Designing a minibinder against the BolA homolog of Orientia

Our target is a BolA protein homolog from the bacterium Orientia, or possibly one domain of it. The site combines the edge of a beta sheet, the helix beside it and a few neighboring loops.

The target sequence is: MTSIQEIQDKLSVISPEVMKINDVSPLHKGHIEYLGPKQVSHIHILIISNKFNGMTKVTRHRLINSLLKTEFQNGLHAVSIQALTPSEYTIESGS

We begin with this 86-residue minibinder: QNLSLEEAGLIIPVDGIVLEFVMEGGTLYIAAFPVNEPPAPAKPVEEYSGEELRFIIELIEKEKPYMDEVSKNLMNQIIKEIKKFV

Here is the predicted structure of the unmutated complex.
Amino acid sequence: MTSIQEIQDKLSVISPEVMKINDVSPLHKGHIEYLGPKQVSHIHILIISNKFNGMTKVTRHRLINSLLKTEFQNGLHAVSIQALTPSEYTIESGS
Amino acid sequence: QNLSLEEAGLIIPVDGIVLEFVMEGGTLYIAAFPVNEPPAPAKPVEEYSGEELRFIIELIEKEKPYMDEVSKNLMNQIIKEIKKFV
């Protein structure tokens, strides 16, 4: 089972300027309350890194997919990803 | 708030298959590969056969009821793009 901390640790190799992970796992498993280091199945990731400069969005997403391979094998069921450079984030947040 | 495919990509495992969706330069790229195998290359949606694309839509629709509203919106955008080619 996958925790947010494990995801943060795996993605830290990208040296992100900003990393925000939202747990959006559905409640249909009967869990209504937060538990300590909780297991997640569905997340949204915002990750902003200068290491993405020169990388296509396809390449950024494949890097993240590869870093989370074990997690996808162990119950991570959905990840939506915004993978941006700081410059790109400034432009998009202005909307 | 909803995200556009230009802003966010989506990775979902369905029935032991990892589906990866990302928009680049107005083109939807898709990778589909077994969860226990090395990732397959992402390729433009137009390189898939209509049969493959219909199967991918079926997998997305299977997961969509269990998703939050942001992910559902991304899935709807993905299906719309795929349907242009089936």
């Amino acid at each position: 089972m996958t925790s947010i901390q494990e995801i943060q640790d795996k993605l830290s190799v990208i040296s992100p300027e900003v990393m925000k992970i939202n747990d959006v796992s559905p409640l249909h498993k009967g869990h209504i309350e937060y538990l300590g280091p909780k297991q997640v199945s569905h997340i949204h990731i915002l990750i902003i890194s200068n290491k993405f400069n020169g990388m296509t969005k396809v390449t950024r997403h494949r890097l993240i997919n590869s870093l989370l391979k074990t997690e996808f094998q162990n119950g991570l069921h959905a990840v939506s990803i915004q993978a941006l450079t700081p410059s790109e984030y400034t432009i998009e947040s202005g909307s | 708030q909803n995200l556009s495919l230009e802003e966010a990509g989506l990775i979902i495992p369905v029935d032991g298959i990892v589906l990866e969706f990302v928009m680049e330069g107005g083109t939807l790229y898709i990778a589909a590969f077994p969860v226990n195998e090395p990732p397959a290359p992402a390729k433009p949606v137009e390189e898939y056969s209509g049969e493959e694309l219909r199967f991918i839509i079926e997998l997305i629709e299977k997961e969509k009821p269990y998703m939050d509203e942001v992910s559902k919106n991304l899935m709807n955008q993905i299906i719309k793009e795929i349907k242009k080619f089936v």

All structures and outcomes here are computed, so take them as plausible predictions that no experiment has checked.

The binder's first strand runs along the target's sheet, with Gly9 and Ile11 making backbone hydrogen bonds to target Ile81 and Val79. Its second strand sets Glu20, Val22 and Glu24 against the target helix that carries Lys57, His61 and Asn65. Farther along the binder, Met67, Asp68 and Val70 meet the sheet around target His42 and His44. We compare each variant with the best design so far, which we call the reference.

We start with E24K, which ranks far lower than the starting design. The binder's Glu24 rests against target Thr56, Lys57 and Val58 and hydrogen bonds to the backbone of Lys57 and Val58. Lysine still touches Thr56 and Val58, but those bonds disappear. This is the beginning of a target helix, where exposed backbone NH groups welcome a carboxylate, so the likely problem is that a positive side chain cannot cap it.

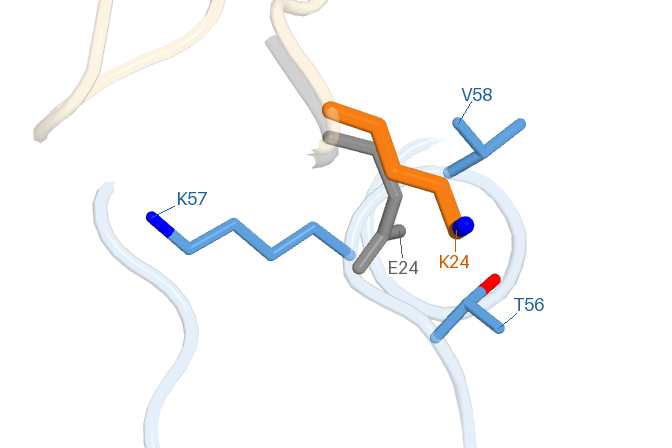
E24K beside target Thr56, Lys57 and Val58, with the old side chain in gray, the new one in orange and target residues in blue. Only one of the repeated predictions is pictured each time, with dashes for its possible hydrogen bonds; the text follows the consensus of the predictions, so the two can differ.

G9W, in the binder's first strand, also ranks far lower. Tryptophan keeps glycine's backbone pairing with target Ile81 and adds packing against Arg60, His61, Ile64, Ile81 and Ala83. However, binder Ile11 leaves target Asn65, and binder Glu20 and Ala40 lose hydrogen bonds to target Arg62. The large ring seems to make room for itself at the expense of the surrounding fit.

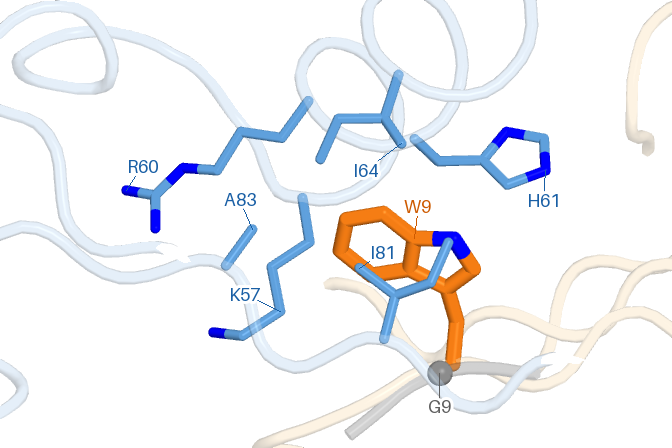
G9W among target Arg60, His61, Ile64, Ile81 and Ala83.

With E7K, the ranking hardly moves. Glu7, in a binder loop, sits near the like-charged target Glu92, while lysine only brushes target residues such as Lys57 and Gln82. Removing a repulsion sounds attractive, but this one may be too well screened by water to matter.

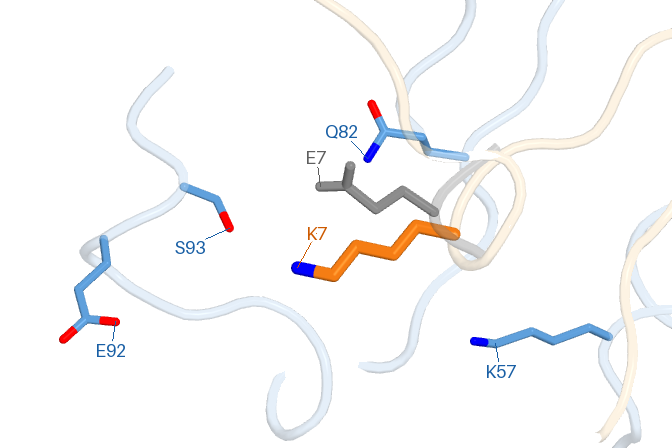
E7K near target Lys57, Gln82, Glu92 and Ser93.

G9P ranks far lower than the reference. This variant cannot be placed reliably on the target, so we have no new contacts to read. We do know that binder Gly9 pairs with the backbone of target Ile81. Proline has no backbone NH and fits poorly in a paired strand, which offers a plausible explanation.

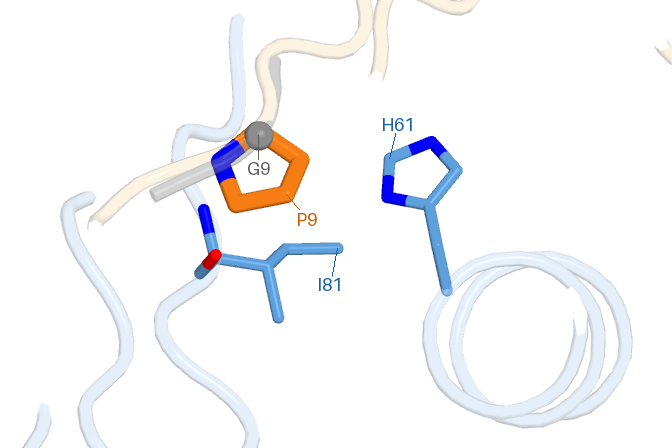
G9P with target His61 and Ile81.

D68Y, in the loop before the binder's second helix, comes out about level. Aspartate touches target Val24 and His44 and hydrogen bonds to the histidine, whereas tyrosine keeps only Val24. Binder Val70 also leaves His44, while binder Pro39 picks up target Ser66. The aspartate's bond appears dispensable, or its loss is offset.

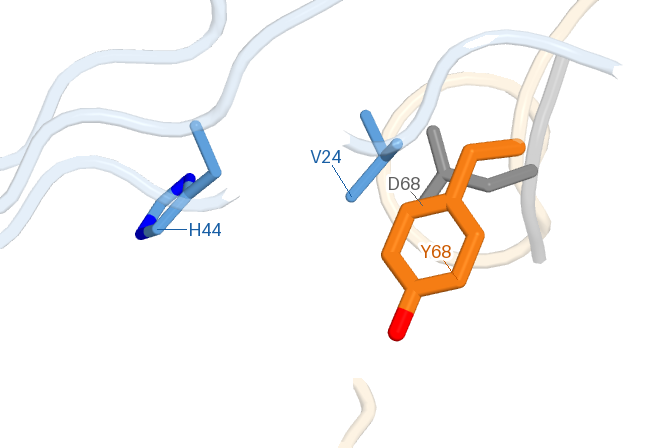
D68Y next to target Val24 and His44.

Next is G9H, and it ranks far lower. Histidine retains the backbone pairing and leans on target His61 and Ile81, but binder Glu24 loses its bond to target Val58, and bonds to target Arg62 go too. As with tryptophan, a ring here apparently disturbs how the binder sits. Our reference is still the starting design.

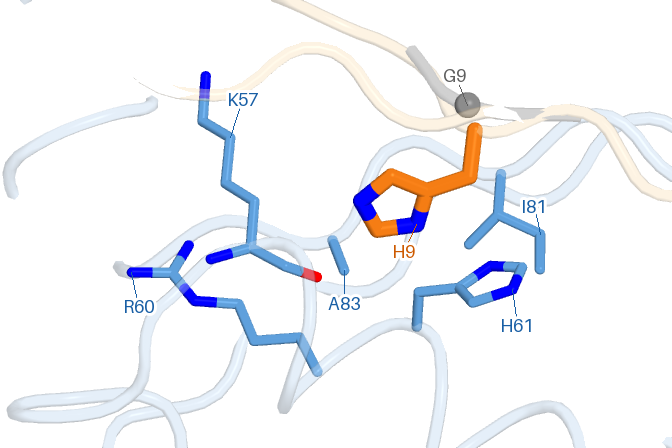
G9H among target Arg60, His61, Ile81 and Ala83.

S71D ranks higher. In the binder's second helix, Ser71 scarcely reaches target His44, while aspartate hydrogen bonds to both His44 and Ser80. A longer polar side chain probably helps by bridging these neighboring target strands, even though binder Glu20 and Ala40 give up bonds to target Arg62. We carry S71D forward in the new reference.

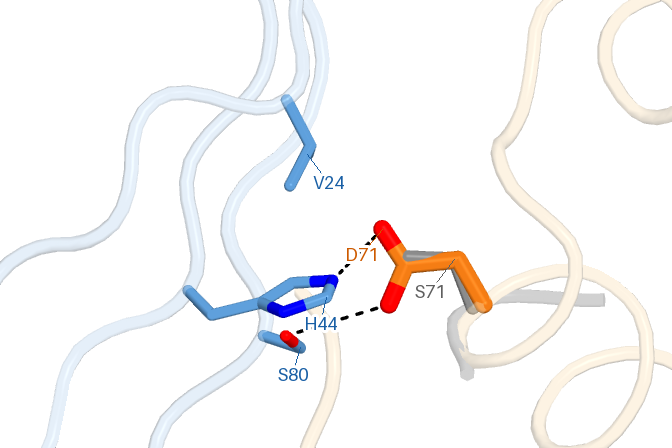
S71D with target Val24, His44 and Ser80.

Against that reference, E37L makes little difference. In this binder loop, glutamate and leucine alike only graze target Lys69. With so little contact, the choice between a charged and a greasy side chain seems unimportant, and we keep Glu37.

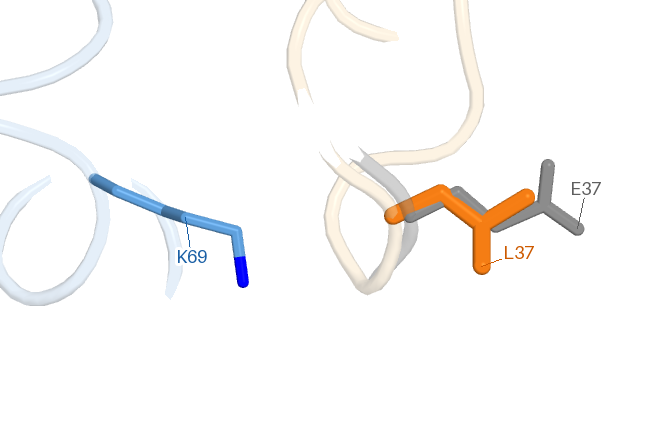
E37L beside target Lys69.

P39M, in the same loop, moves the design higher. Proline offered a backbone hydrogen bond to target Arg62, whereas methionine lies against Arg62, Asn65 and Ser66 on the target helix. Binder Glu20 also shifts from target His61 to Arg62, gaining packing, a salt bridge and a bond to its backbone. The long, flexible side chain may both cover the helix and help arrange its neighbors. P39M joins S71D in the reference.

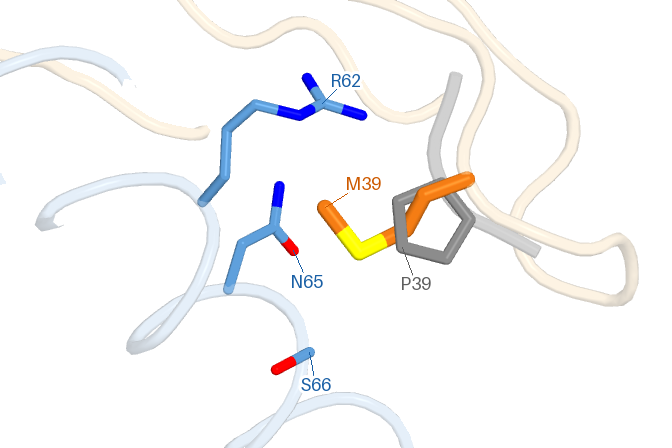
P39M alongside target Arg62, Asn65 and Ser66.

D68P ranks about the same as this updated reference. Proline stays against target Val24 and trades the hydrogen bond to His44 for contact with His42. The binder also loses bonds to target His77. Together with the tyrosine variant, this suggests that binder position 68 tolerates quite different chemistry. Asp68 stays.

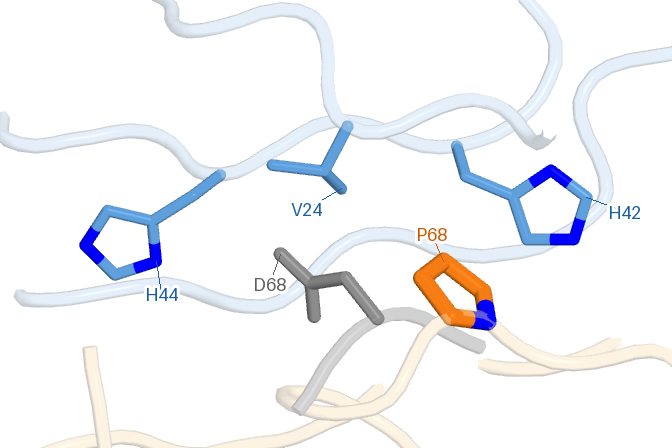
D68P with target Val24, His42 and His44.

E20D leaves the ranking essentially unchanged. On the binder's second strand, Glu20 rests on target Arg62 and Asn65, hydrogen bonds to both and forms a salt bridge with the arginine. The shorter aspartate bonds to His61 and Asn65 instead. Either acid can evidently find partners on this helix, and we retain the glutamate.

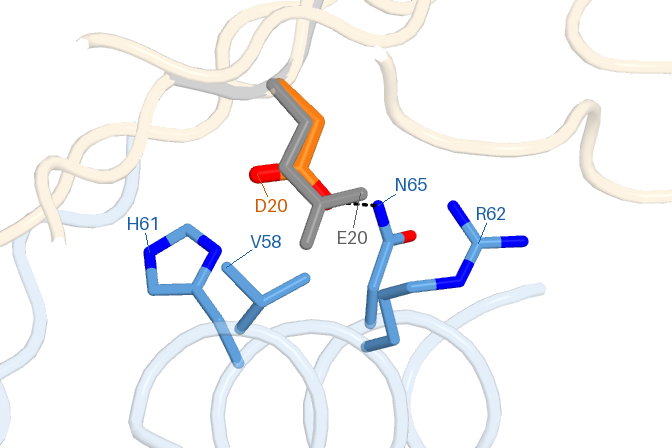
E20D facing target Val58, His61, Arg62 and Asn65.

Trimming the first strand with I12V gives a similar ranking too. The binder's isoleucine sits against target Ala78, while valine merely skims His77. Binder Pro13 and Glu63 lose their bonds to that histidine as well. These contacts appear to contribute little here, and the mutation is not kept.

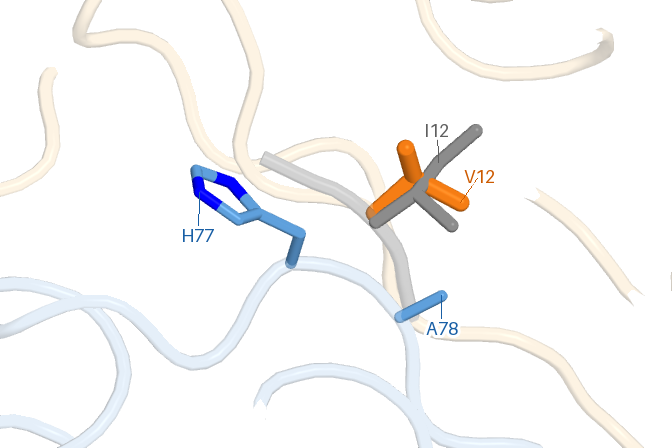
I12V near target His77 and Ala78.

E20H ranks lower. The new histidine lies against target His61 and Arg62, but makes neither the salt bridge nor the hydrogen bonds of glutamate, and binder Met39 slips off target Ser66. Recall that aspartate managed without the salt bridge. What the acids share is a negative charge and a bond to target Asn65, so those are the likelier things being missed.

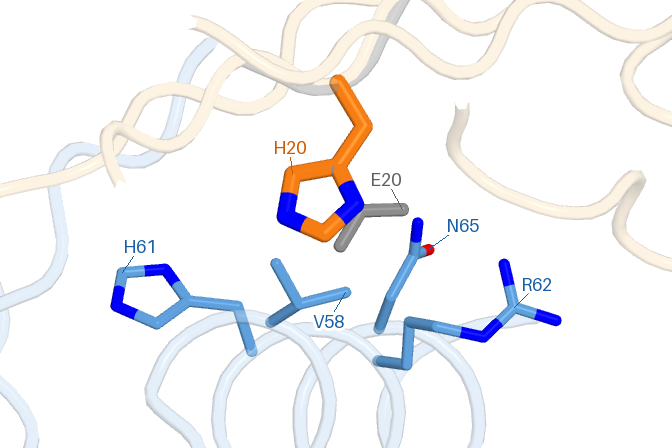
E20H facing target Val58, His61, Arg62 and Asn65.

I11A ranks roughly even with the reference. The binder's Ile11 nestles against target Asn65, Phe72 and Ile81. Alanine keeps only Phe72 among these, but preserves the backbone pairing with target Val79. That pairing may matter more than side-chain bulk at this position. We continue with isoleucine.

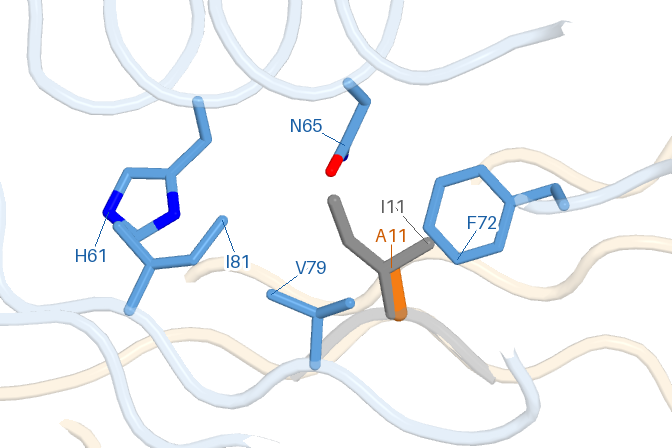
I11A among target Asn65, Phe72, Val79 and Ile81.

V18S, on the binder's second strand, lands lower. Both valine and serine make only glancing contact with target Asn65, so the direct contacts do not explain the drop. Elsewhere, binder Ile12 leaves target Ala78 and binder Val35 leaves target Phe72. Perhaps valine, which favors strands, supports the binder's own shape. It stays in the reference.

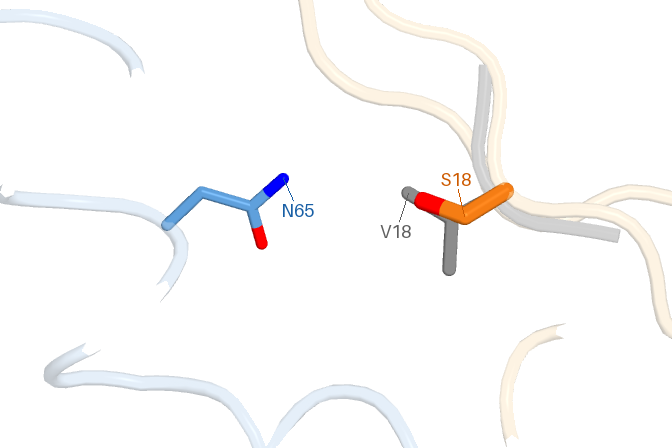
V18S beside target Asn65.

For D71Q, the ranking holds about steady. Glutamine keeps the aspartate's hydrogen bond to target Ser80, rests against His44 in place of bonding to it, and bonds to the backbone of target Ile43. Negative charge therefore seems optional, provided a polar side chain reaches Ser80. We stay with Asp71.

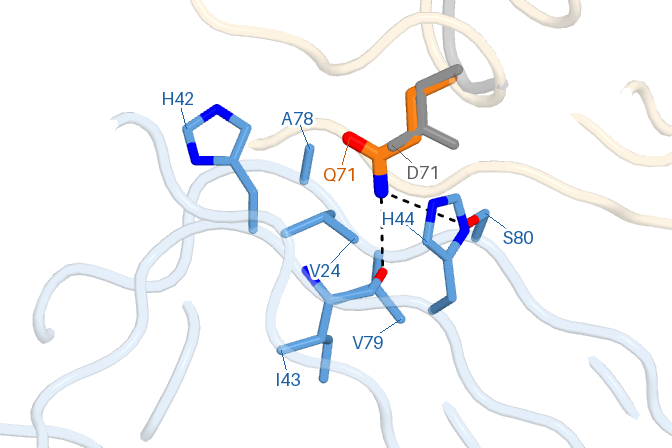
D71Q with target His42, Ile43, His44 and Ser80.

P13V ranks higher. In the binder's first strand, both residues lie against target Phe72. Proline's backbone already bonds to target His77, but valine pairs with that residue backbone to backbone. Valine supplies the NH that proline lacks and suits a strand, so it probably extends the shared sheet. Binder Glu63 also switches its bond from target His77 to His42. P13V enters the reference.

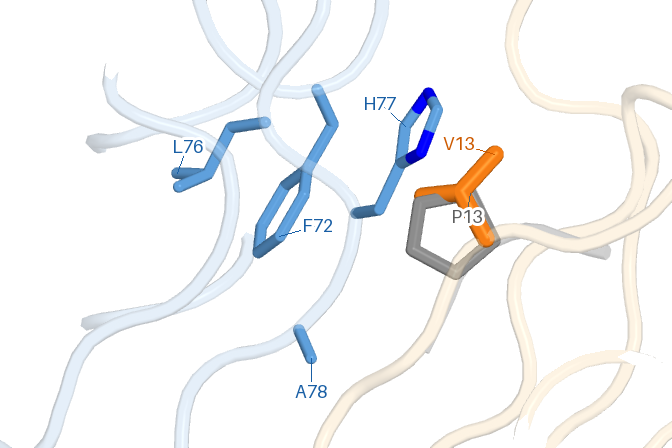
P13V near target Phe72, Leu76, His77 and Ala78.

V35L ranks on a par with that reference. From its binder loop, leucine touches target Phe72 and Gln73 as valine does and keeps the backbone bond to target Lys69. Bonds to Gln73 from this position and from binder Asn36 are lost. The extra bulk brings no apparent benefit, so Val35 remains.

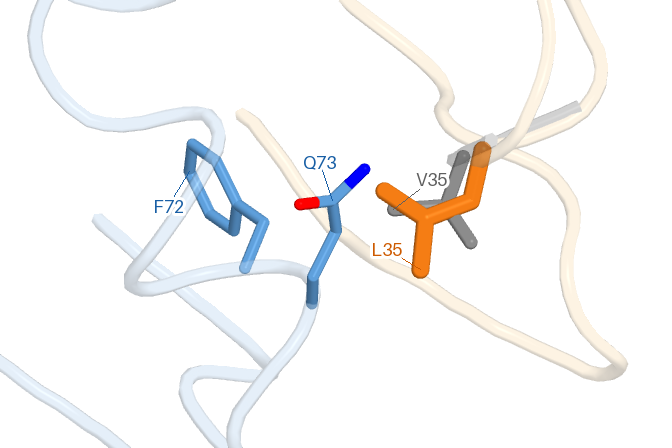
V35L against target Phe72 and Gln73.

The best design overall is S71D/P39M/P13V, which ranks far higher than the start and has a confidently predicted interface.

Its sequence is: QNLSLEEAGLIIVVDGIVLEFVMEGGTLYIAAFPVNEPMAPAKPVEEYSGEELRFIIELIEKEKPYMDEVDKNLMNQIIKEIKKFV

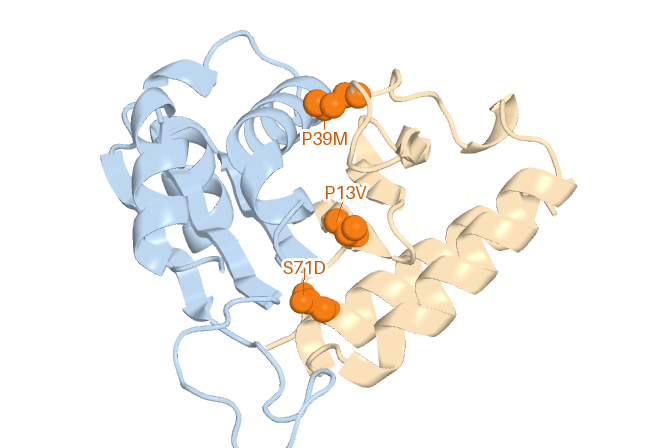
The whole final complex, with the target in pale blue, the binder in pale orange and the side chains that differ from the start as orange spheres.

So what does this target want from a binder? The predictions favor a strand whose backbone pairs with target Ile81, Val79 and His77 through binder positions 9, 11 and 13. They prefer glycine at 9 and a strand-forming residue such as valine at 13, while 11 accepts isoleucine or alanine.

Along the target helix, they favor glutamate at binder position 24 to cap the backbone of target Lys57 and Val58, an acid at 20 that bonds to target Asn65, and methionine at 39 to cover target Arg62, Asn65 and Ser66. Over the sheet, binder position 71 does best with a polar side chain that reaches target His44 and Ser80, either aspartate or glutamine.

Binder positions 7, 12, 35, 37 and 68 tolerate the replacements tried. For stronger predicted binding, avoid rings or proline at 9, lysine at 24, histidine at 20 and serine at 18, and be wary of bulk that adds contacts locally while disturbing the fit around it.